# An antibody Fv against a phosphopantetheine-binding protein from Halobacteria

The starting design was an antibody Fv that lay across helices and connecting loops of a phosphopantetheine-binding protein from Halobacteria.

Target sequence: MAESVSDTIQNIIATVTRVDTDEFDGDTHFQDDLDVASLQIVEIAELTIQEVDGVVEIPDDDLVELETVADFTAYVEERAEPKAAN

Starting design: VH: QVQLLESGGKLVKPGGSLRLSCAASGFDFDEYYMIWIRQAPGKGLEWISYISNSGGRTIYADSLMGRFTISRDNAKNSLYLQMNSLRTEDTAVYYCARDADFRALLSGNDEDYGHWGQGTLVTVSS VL: DIVMTQSPLSLPVTPGEPASISCRSSQSLEMFFDLQFLEWYLQKPGQSPQLLIYLASNRESGVPDRFSGSGSGTDFTLKISRVEAEDAGVYYCMQILRLPFTFGGGTKVEIK

Co-folded model of the target and the binder:
Amino acid sequence: MAESVSDTIQNIIATVTRVDTDEFDGDTHFQDDLDVASLQIVEIAELTIQEVDGVVEIPDDDLVELETVADFTAYVEERAEPKAAN
Amino acid sequence: QVQLLESGGKLVKPGGSLRLSCAASGFDFDEYYMIWIRQAPGKGLEWISYISNSGGRTIYADSLMGRFTISRDNAKNSLYLQMNSLRTEDTAVYYCARDADFRALLSGNDEDYGHWGQGTLVTVSS
Amino acid sequence: DIVMTQSPLSLPVTPGEPASISCRSSQSLEMFFDLQFLEWYLQKPGQSPQLLIYLASNRESGVPDRFSGSGSGTDFTLKISRVEAEDAGVYYCMQILRLPFTFGGGTKVEIK
């Protein structure tokens, strides 16, 4: 069974921020709760583009508006394509 | 070019205190998580502490039992390790290191991995 | 914590002969399709560890092509196709998947 987009995003965030997935949720703020700066946001975005089919870019103007894990997840879910069977 | 230079290691008596410094250059220090790693003489490597960009998150190895404090001063591009209640088993070379930069996964830039300083020796002996 | 187990602990090698070092992790180091969060380091006497291999199989710039890394999941191998005198030292594997970062116990490569 393919992982959900939400699961993929949680793993990306956990890897970049070094916070276990059970230590944050959708209400978690990147800056205020995870102490994320522009480097980590760009890392999260670039890994997401690589890992989630259908997401080809995340423009900087959009990225600065995505303050919580839920904001980012919803943005990606809106643009994601179903994972192709292989 | 990324450079990390530790300083402050010296001989101290058990129970004493010591502050280590790590001077960073060649990168935007305030955007990277930083870590301390140590190596006792003739022994393997041990991660001991981690600090997030502004210092809002800090994590320590359980073996430190609350005796060490990691901190940073982004205006000075400097990382610190305050070591208190030192014990002979704290004798080690202490390395500062920069956390990985995952943009390298997409660009193939291997200079974003494995950046360690040269180390500073702390000796705890009566 | 992810436990890293290296073998052998000591590896005497005749110059020009191959060498192989094993690293096993207690949990998979694979994340995101096929990335392996495992690094290999060489520490020569009196020096800090130097990175040889990142993401299990990628050589760091300046590392000779006689070094190669392979493996996935929990089993990883560093190979030196023809050992040279300057390859002597202690080799460590390190996982960077999650904190606490953990290291193998080291493999001392000695030139005979």

Numbering is sequential along each chain; binder residues are prefixed VH or VL, and unprefixed residues belong to the target. CDR-H3 and CDR-L3 converged on target Arg18, CDR-H2 wrapped around Asp35, CDR-H1 met Leu39 and Gln40, and CDR-L1 covered a helical patch around Thr15. All structures and effects came from comparing computer-predicted interfaces, not from measurement. Each design was built on the best so far, called the current lead.

## The Asp35 loop and the surroundings of Arg18

VH S52A with VL L97N replaced a serine hydrogen-bonded to Asp35 and a leucine that grazed Arg18. The binder was expected to bind about as tightly as the starting design, which remained the lead. The alanine still rested against Asp35 and the asparagine stayed peripheral, suggesting that the serine hydroxyl was dispensable.

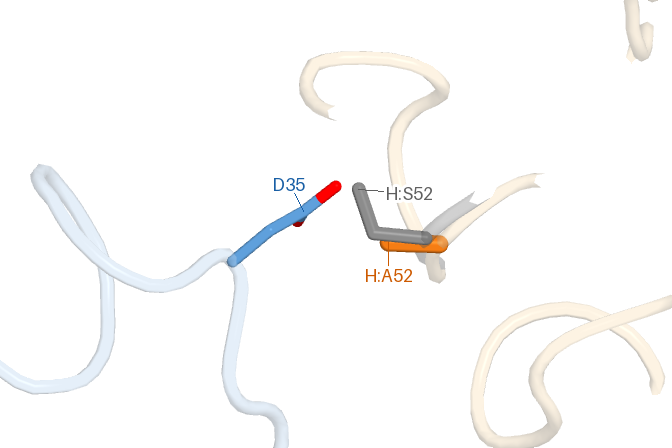
VH S52A beside target Asp35, with the old side chain gray, the new one orange and the target blue. Here and below, any dashes link polar atoms that lie close in one sampled model; the text goes by what most predictions agree on, which may be fewer bonds.

VL R98P altered an arginine with no persistent target contact. The predicted effect on binding was a reduction, and the complex could not be placed reliably. Lost contacts do not explain this, although proline may have distorted CDR-L3.

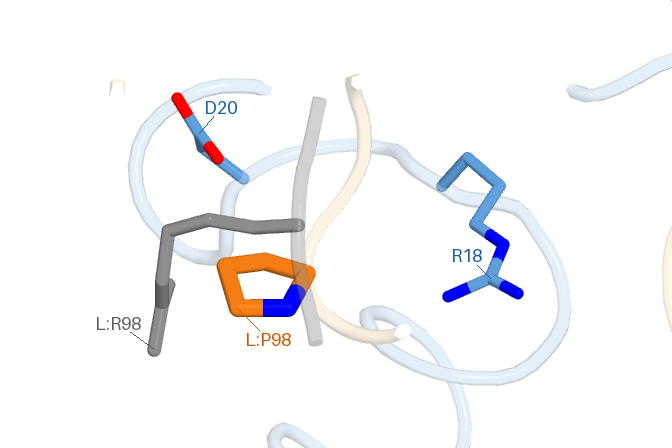
VL R98P, overlaid on the earlier pose, with target Arg18 and Asp20.

VL F101G removed a ring that lay against Arg18. The variant performed far worse than the current lead in prediction and had no dependable binding mode. Glycine probably left a gap beside the arginine and loosened the loop.

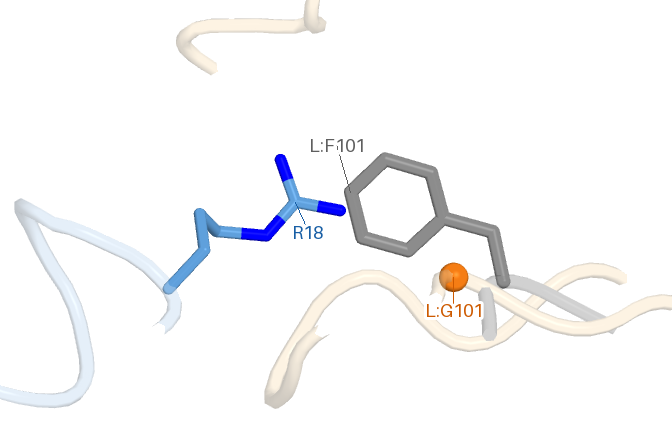
VL F101G with target Arg18.

VH R57K/D99N/R103M changed, respectively, an arginine touching Leu34 and the Thr17 backbone, an aspartate salt-bridged to Arg18, and an arginine resting on Leu39 and Val42. The binder was expected to bind less tightly, and its placement was uncertain. Neutralizing the partner of Arg18 was a plausible cause, though not an isolated one.

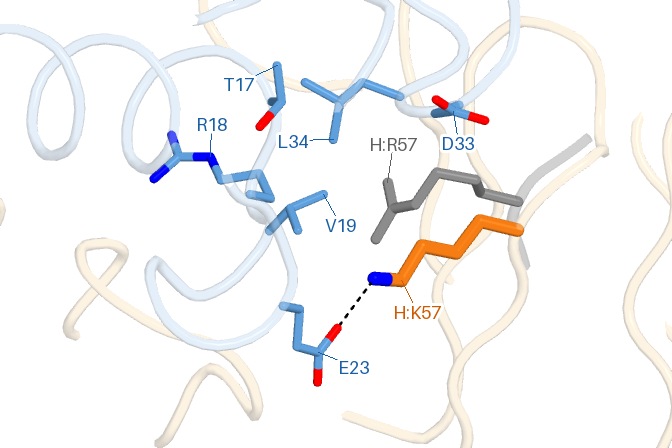
VH R57K with target Thr17, Glu23 and Leu34.

## The helical patch and the Asp35–Gln40 segment

VL F32H replaced a phenylalanine spread over Asn11, Ile12, Thr15, Leu47 and Glu51. The computed effect was a large reduction in binding, with no clear pose. This partly hydrophobic patch apparently suited phenylalanine better than a smaller, polar ring.

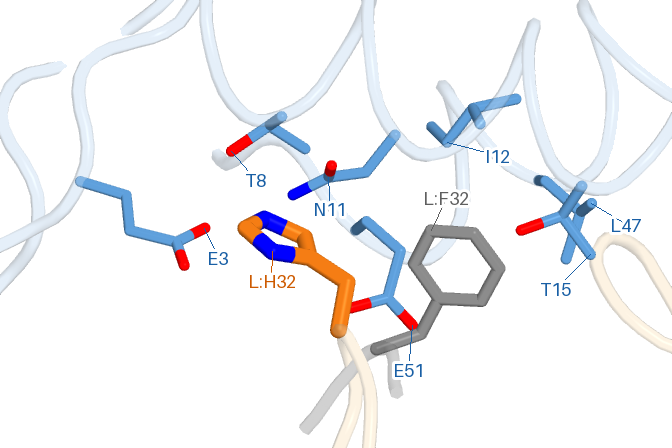
VL F32H, overlaid on the earlier pose, with target Ile12, Thr15, Leu47 and Glu51.

VH S52N with VL R98H/L99H changed the serine bonded to Asp35, the noncontacting arginine and a leucine flanking Arg18. The variant was predicted to perform worse than the current lead. VH Asn52 still bonded to Asp35 and VL His99 still met Arg18, but backbone hydrogen bonds linking VH Asn53 and VH Ser54 to Asp35 disappeared. The larger asparagine may have crowded that loop, although the histidines could also have contributed.

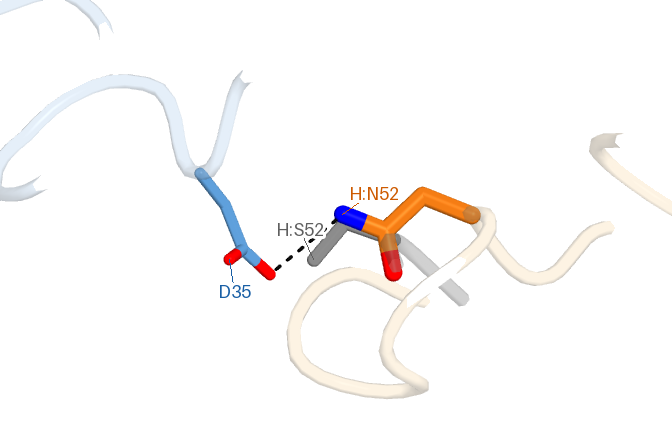
VH S52N with target Asp35.

VH N53A/A100F replaced an asparagine hydrogen-bonded to Asp35 and Gln40 and an alanine at the fringe of Arg18 and Glu43. The binder was expected to bind about as tightly as before. Both new residues made only glancing contact, so the asparagine's bonds appeared nonessential.

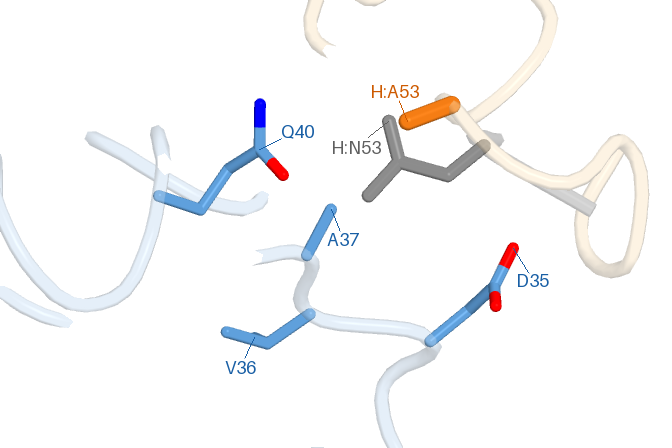
VH N53A with target Asp35, Ala37 and Gln40.

VH N53H/R103K changed the same asparagine and the arginine lying on Leu39 and Val42. The modelled effect was a reduction in binding. No trustworthy pose emerged, leaving poor accommodation of the bulkier histidine as only one possible reason.

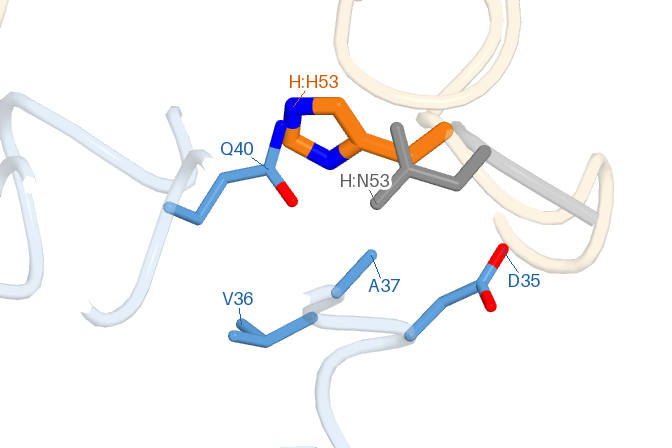
VH N53H, overlaid on the earlier pose, with target Asp35, Ala37 and Gln40.

## The central surface from Thr17 to Glu43

VH Y33G with VL I96S/L97I replaced a tyrosine covering Thr17 and Gln40, an isoleucine whose backbone bonded to Arg18, and the adjacent peripheral leucine. In prediction, the variant performed worse than the current lead. VL Ser96 kept the backbone bond, but VH Gly33 lost touch with the target, and other VH hydrogen bonds to Thr17, Asp35 and Gln40 vanished. The ring probably supported its neighbors.

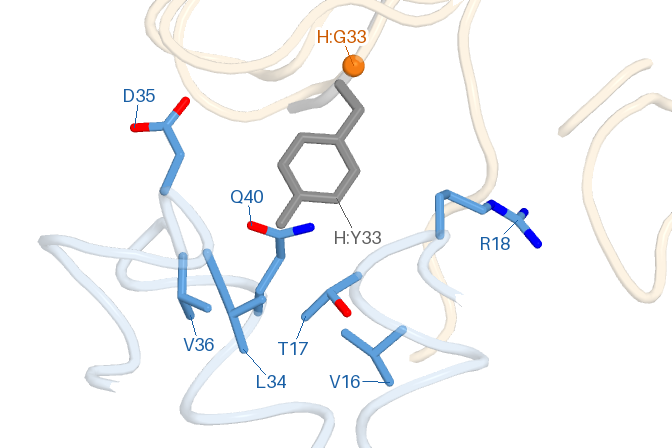
VH Y33G with target Thr17, Arg18 and Gln40.

VH S54H/R103K with VL L97D changed a serine bonded to Asp35, the arginine on Leu39 and Val42, and the leucine near Arg18. Binding was expected to be about as tight. Histidine and lysine reproduced their predecessors' contacts, and aspartate remained marginal. Tolerance of lysine here pointed toward VH N53H as the earlier liability.

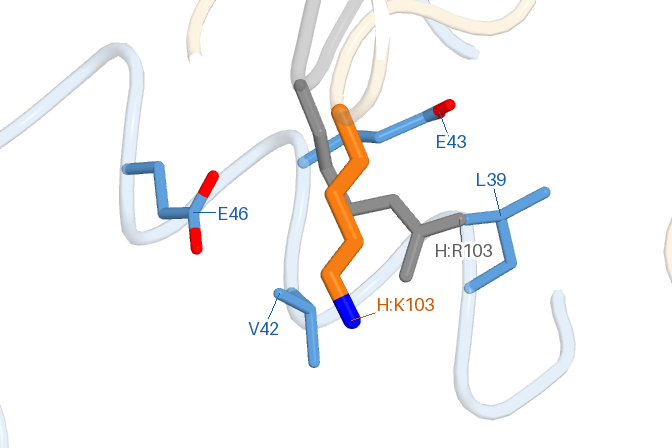
VH R103K with target Leu39, Val42 and Glu43.

VH N53P/D101L replaced the asparagine bonded to Asp35 and Gln40 and an aspartate close to the like-charged Glu43. The predicted effect was an improvement, and this design became the current lead. VH Pro53 settled against Ala37, VH Leu101 made no lasting contact, and VH Leu106 gained contact with Glu43. Relief of charge repulsion, a stiffer CDR-H2, or both may have outweighed the hydrogen bonds lost here and at Thr17.

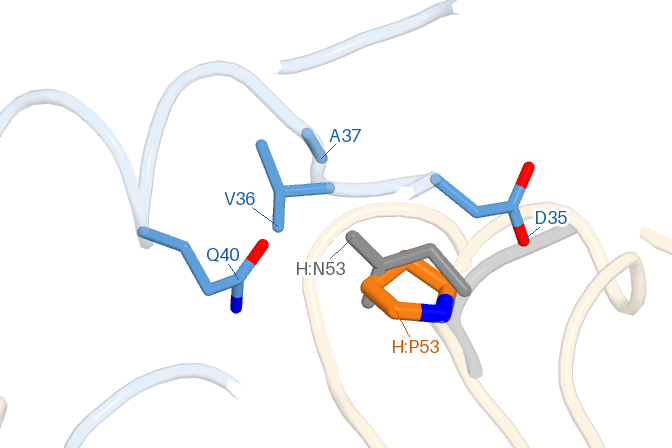
VH N53P with target Asp35, Val36, Ala37 and Gln40.

VH Y33G/G56R/F102W altered the tyrosine over Thr17 and Gln40, a glycine backbone-bonded to Asp35, and a phenylalanine seated among Thr15, Val16, Glu43 and Leu47. The variant was computed to perform far worse than the current lead, and its orientation was unresolved. Loss of the tyrosine was again suspect, possibly compounded by excess bulk at the other sites.

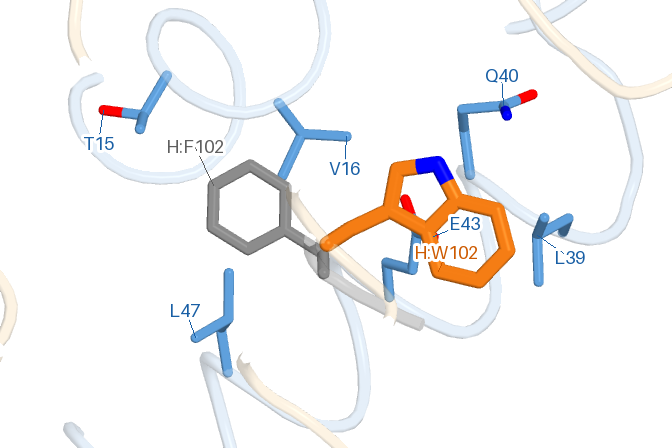
VH F102W, overlaid on the earlier pose, with target Thr15, Val16, Glu43 and Leu47.

VL I96S, now alone, replaced the isoleucine whose backbone bonded to Arg18. The binder was expected to bind more tightly, and the substitution was carried forward. The contacts were unchanged and did not explain the gain. The result suggested that serine had not caused the earlier decline with VH Y33G, although the background differed.

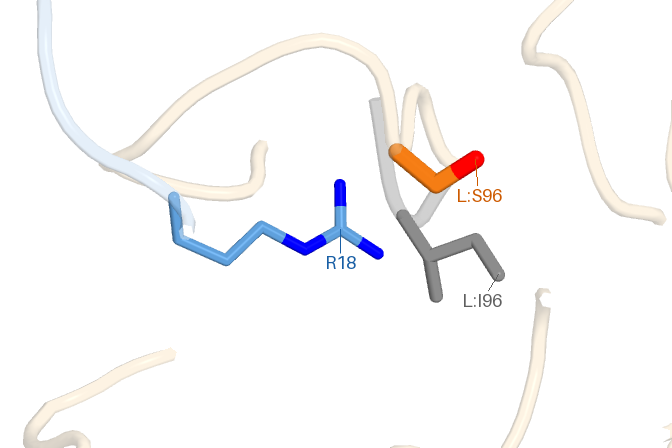
VL I96S with target Arg18.

## The CDR-H2 and CDR-L1 flanks

VH S54N/G56K changed a serine and a glycine that hydrogen-bonded to Asp35. The predicted effect was neutral, and the lead was retained. Asparagine only brushed Asp35, lysine leaned against it, and VH Arg57 lost a salt bridge that it made to Glu23 in the lead. The new packing may have offset the polar losses.

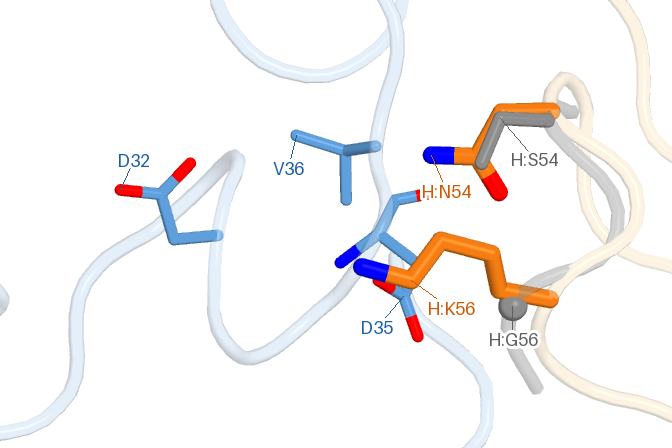
VH S54N/G56K with target Asp32, Asp35 and Val36.

VH R57L/L105R replaced that arginine, which also lay along Leu34 and Asp35, and a leucine skimming Leu47. The variant performed far worse than the current lead in the calculation, with no convincing pose. Removing a positive charge from acidic surroundings, or adding one near a hydrophobic residue, could each have been responsible.

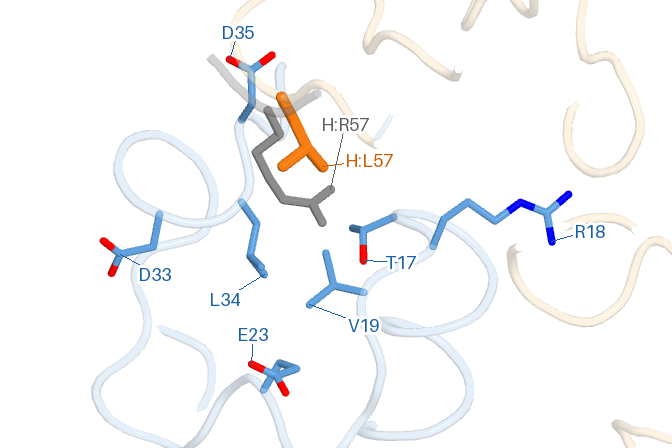
VH R57L with target Glu23, Leu34 and Asp35.

VH D30P/Y50K/D99Y changed an aspartate at the edge of Ala37, a tyrosine against Arg18 and the aspartate paired with Arg18. The binder was expected to bind far less tightly and could not be positioned with confidence. Removing the arginine's countercharge while introducing lysine nearby probably made its pocket electrostatically unfavorable.

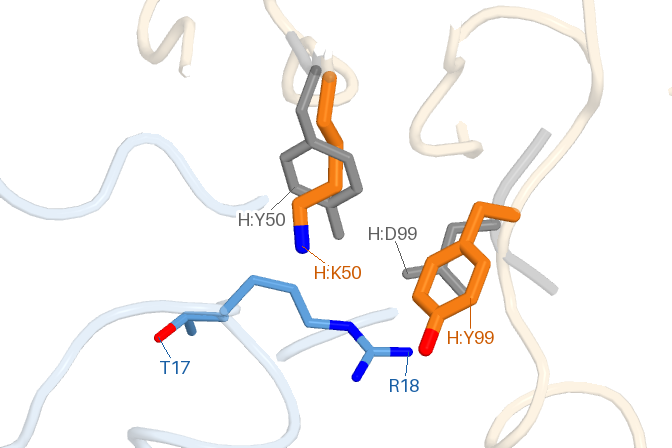
VH Y50K/D99Y, overlaid on the earlier pose, with target Thr17 and Arg18.

VH S54N with VL M31D/F33S replaced the serine bonded to Asp35, a methionine that scarcely reached Asn11 and Thr15, and a phenylalanine grazing Glu51. The computed effect was an improvement, making this design the current lead. VL Asp31 hydrogen-bonded to Asn11 and Thr15, VL Ser33 bonded to Glu51, and VL Phe32 gained contact with Leu47, while VH Asn54 kept only the backbone bond to Asp35. The new polar pairings in CDR-L1 were a likely source of the gain, though no substitution was tested alone.

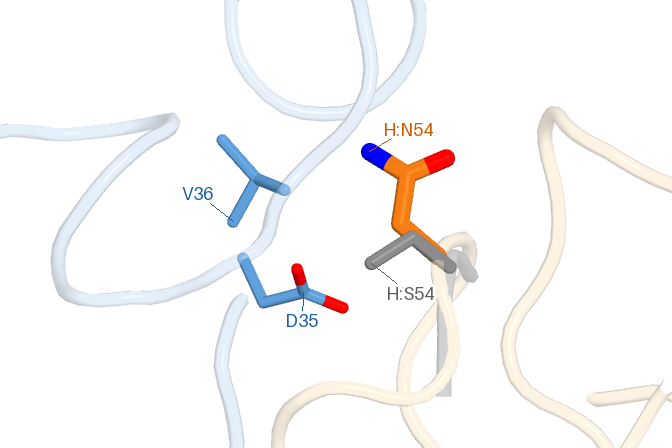
VH S54N with target Asp35 and Val36.

VH G56K with VL S33I changed the glycine bonded to Asp35 and the serine bonded to Glu51. The variant was predicted to perform on par with the current lead and was not adopted. Lysine kept the backbone bond and added packing, isoleucine rested on Glu51 without bonding, and VL Phe32 lost contact with Thr15 and Leu47. Gains and losses appeared to cancel.

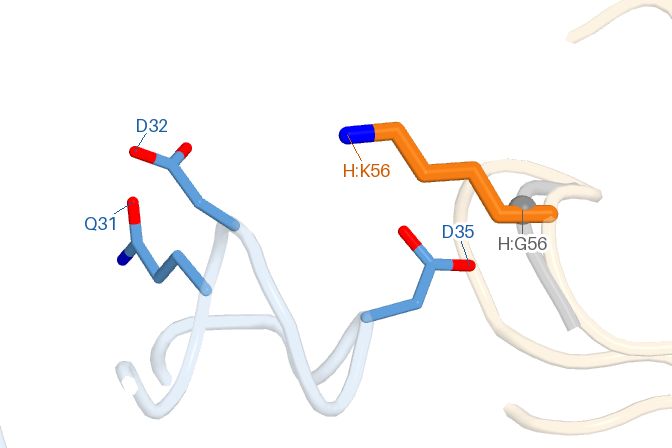
VH G56K with target Gln31, Asp32 and Asp35.

## The interface as a whole

The best design carried VH N53P/S54N/D101L and VL M31D/F33S/I96S. It was predicted to bind far better than the starting design, with moderate confidence in the modelled interface.

Final design: VH: QVQLLESGGKLVKPGGSLRLSCAASGFDFDEYYMIWIRQAPGKGLEWISYISPNGGRTIYADSLMGRFTISRDNAKNSLYLQMNSLRTEDTAVYYCARDALFRALLSGNDEDYGHWGQGTLVTVSS VL: DIVMTQSPLSLPVTPGEPASISCRSSQSLEDFSDLQFLEWYLQKPGQSPQLLIYLASNRESGVPDRFSGSGSGTDFTLKISRVEAEDAGVYYCMQSLRLPFTFGGGTKVEIK

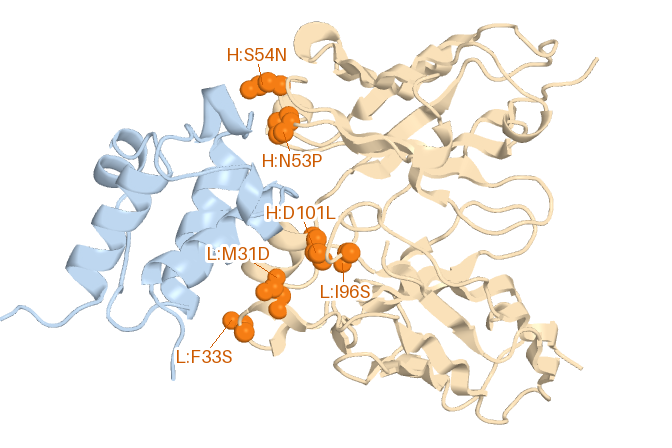
The final complex, with the target pale blue, the binder pale orange and side chains differing from the start as orange spheres.

The predictions favored an acidic and aromatic pocket for target Arg18, with VH Asp99 as countercharge, VH Tyr50, VL Leu99 and VL Phe101 as walls, and a small serine at VL 96. Asp35 was held largely by the CDR-H2 backbone, with compact residues apparently preferred at VH 52 and 53, more latitude at VH 54 and 56, and arginine retained at VH 57. On the helices, the favored designs kept aromatic rings at VH 33, VH 102 and VL 32, placed short polar side chains at VL 31 and 33, and had no negative charge at VH 101 near Glu43.

The clearest changes to avoid were removing the ring at VL 101, making VL 32 polar and placing proline at VL 98. Combined substitutions also argued, less directly, against losing VH Tyr33, VH Arg57 or VH Asp99.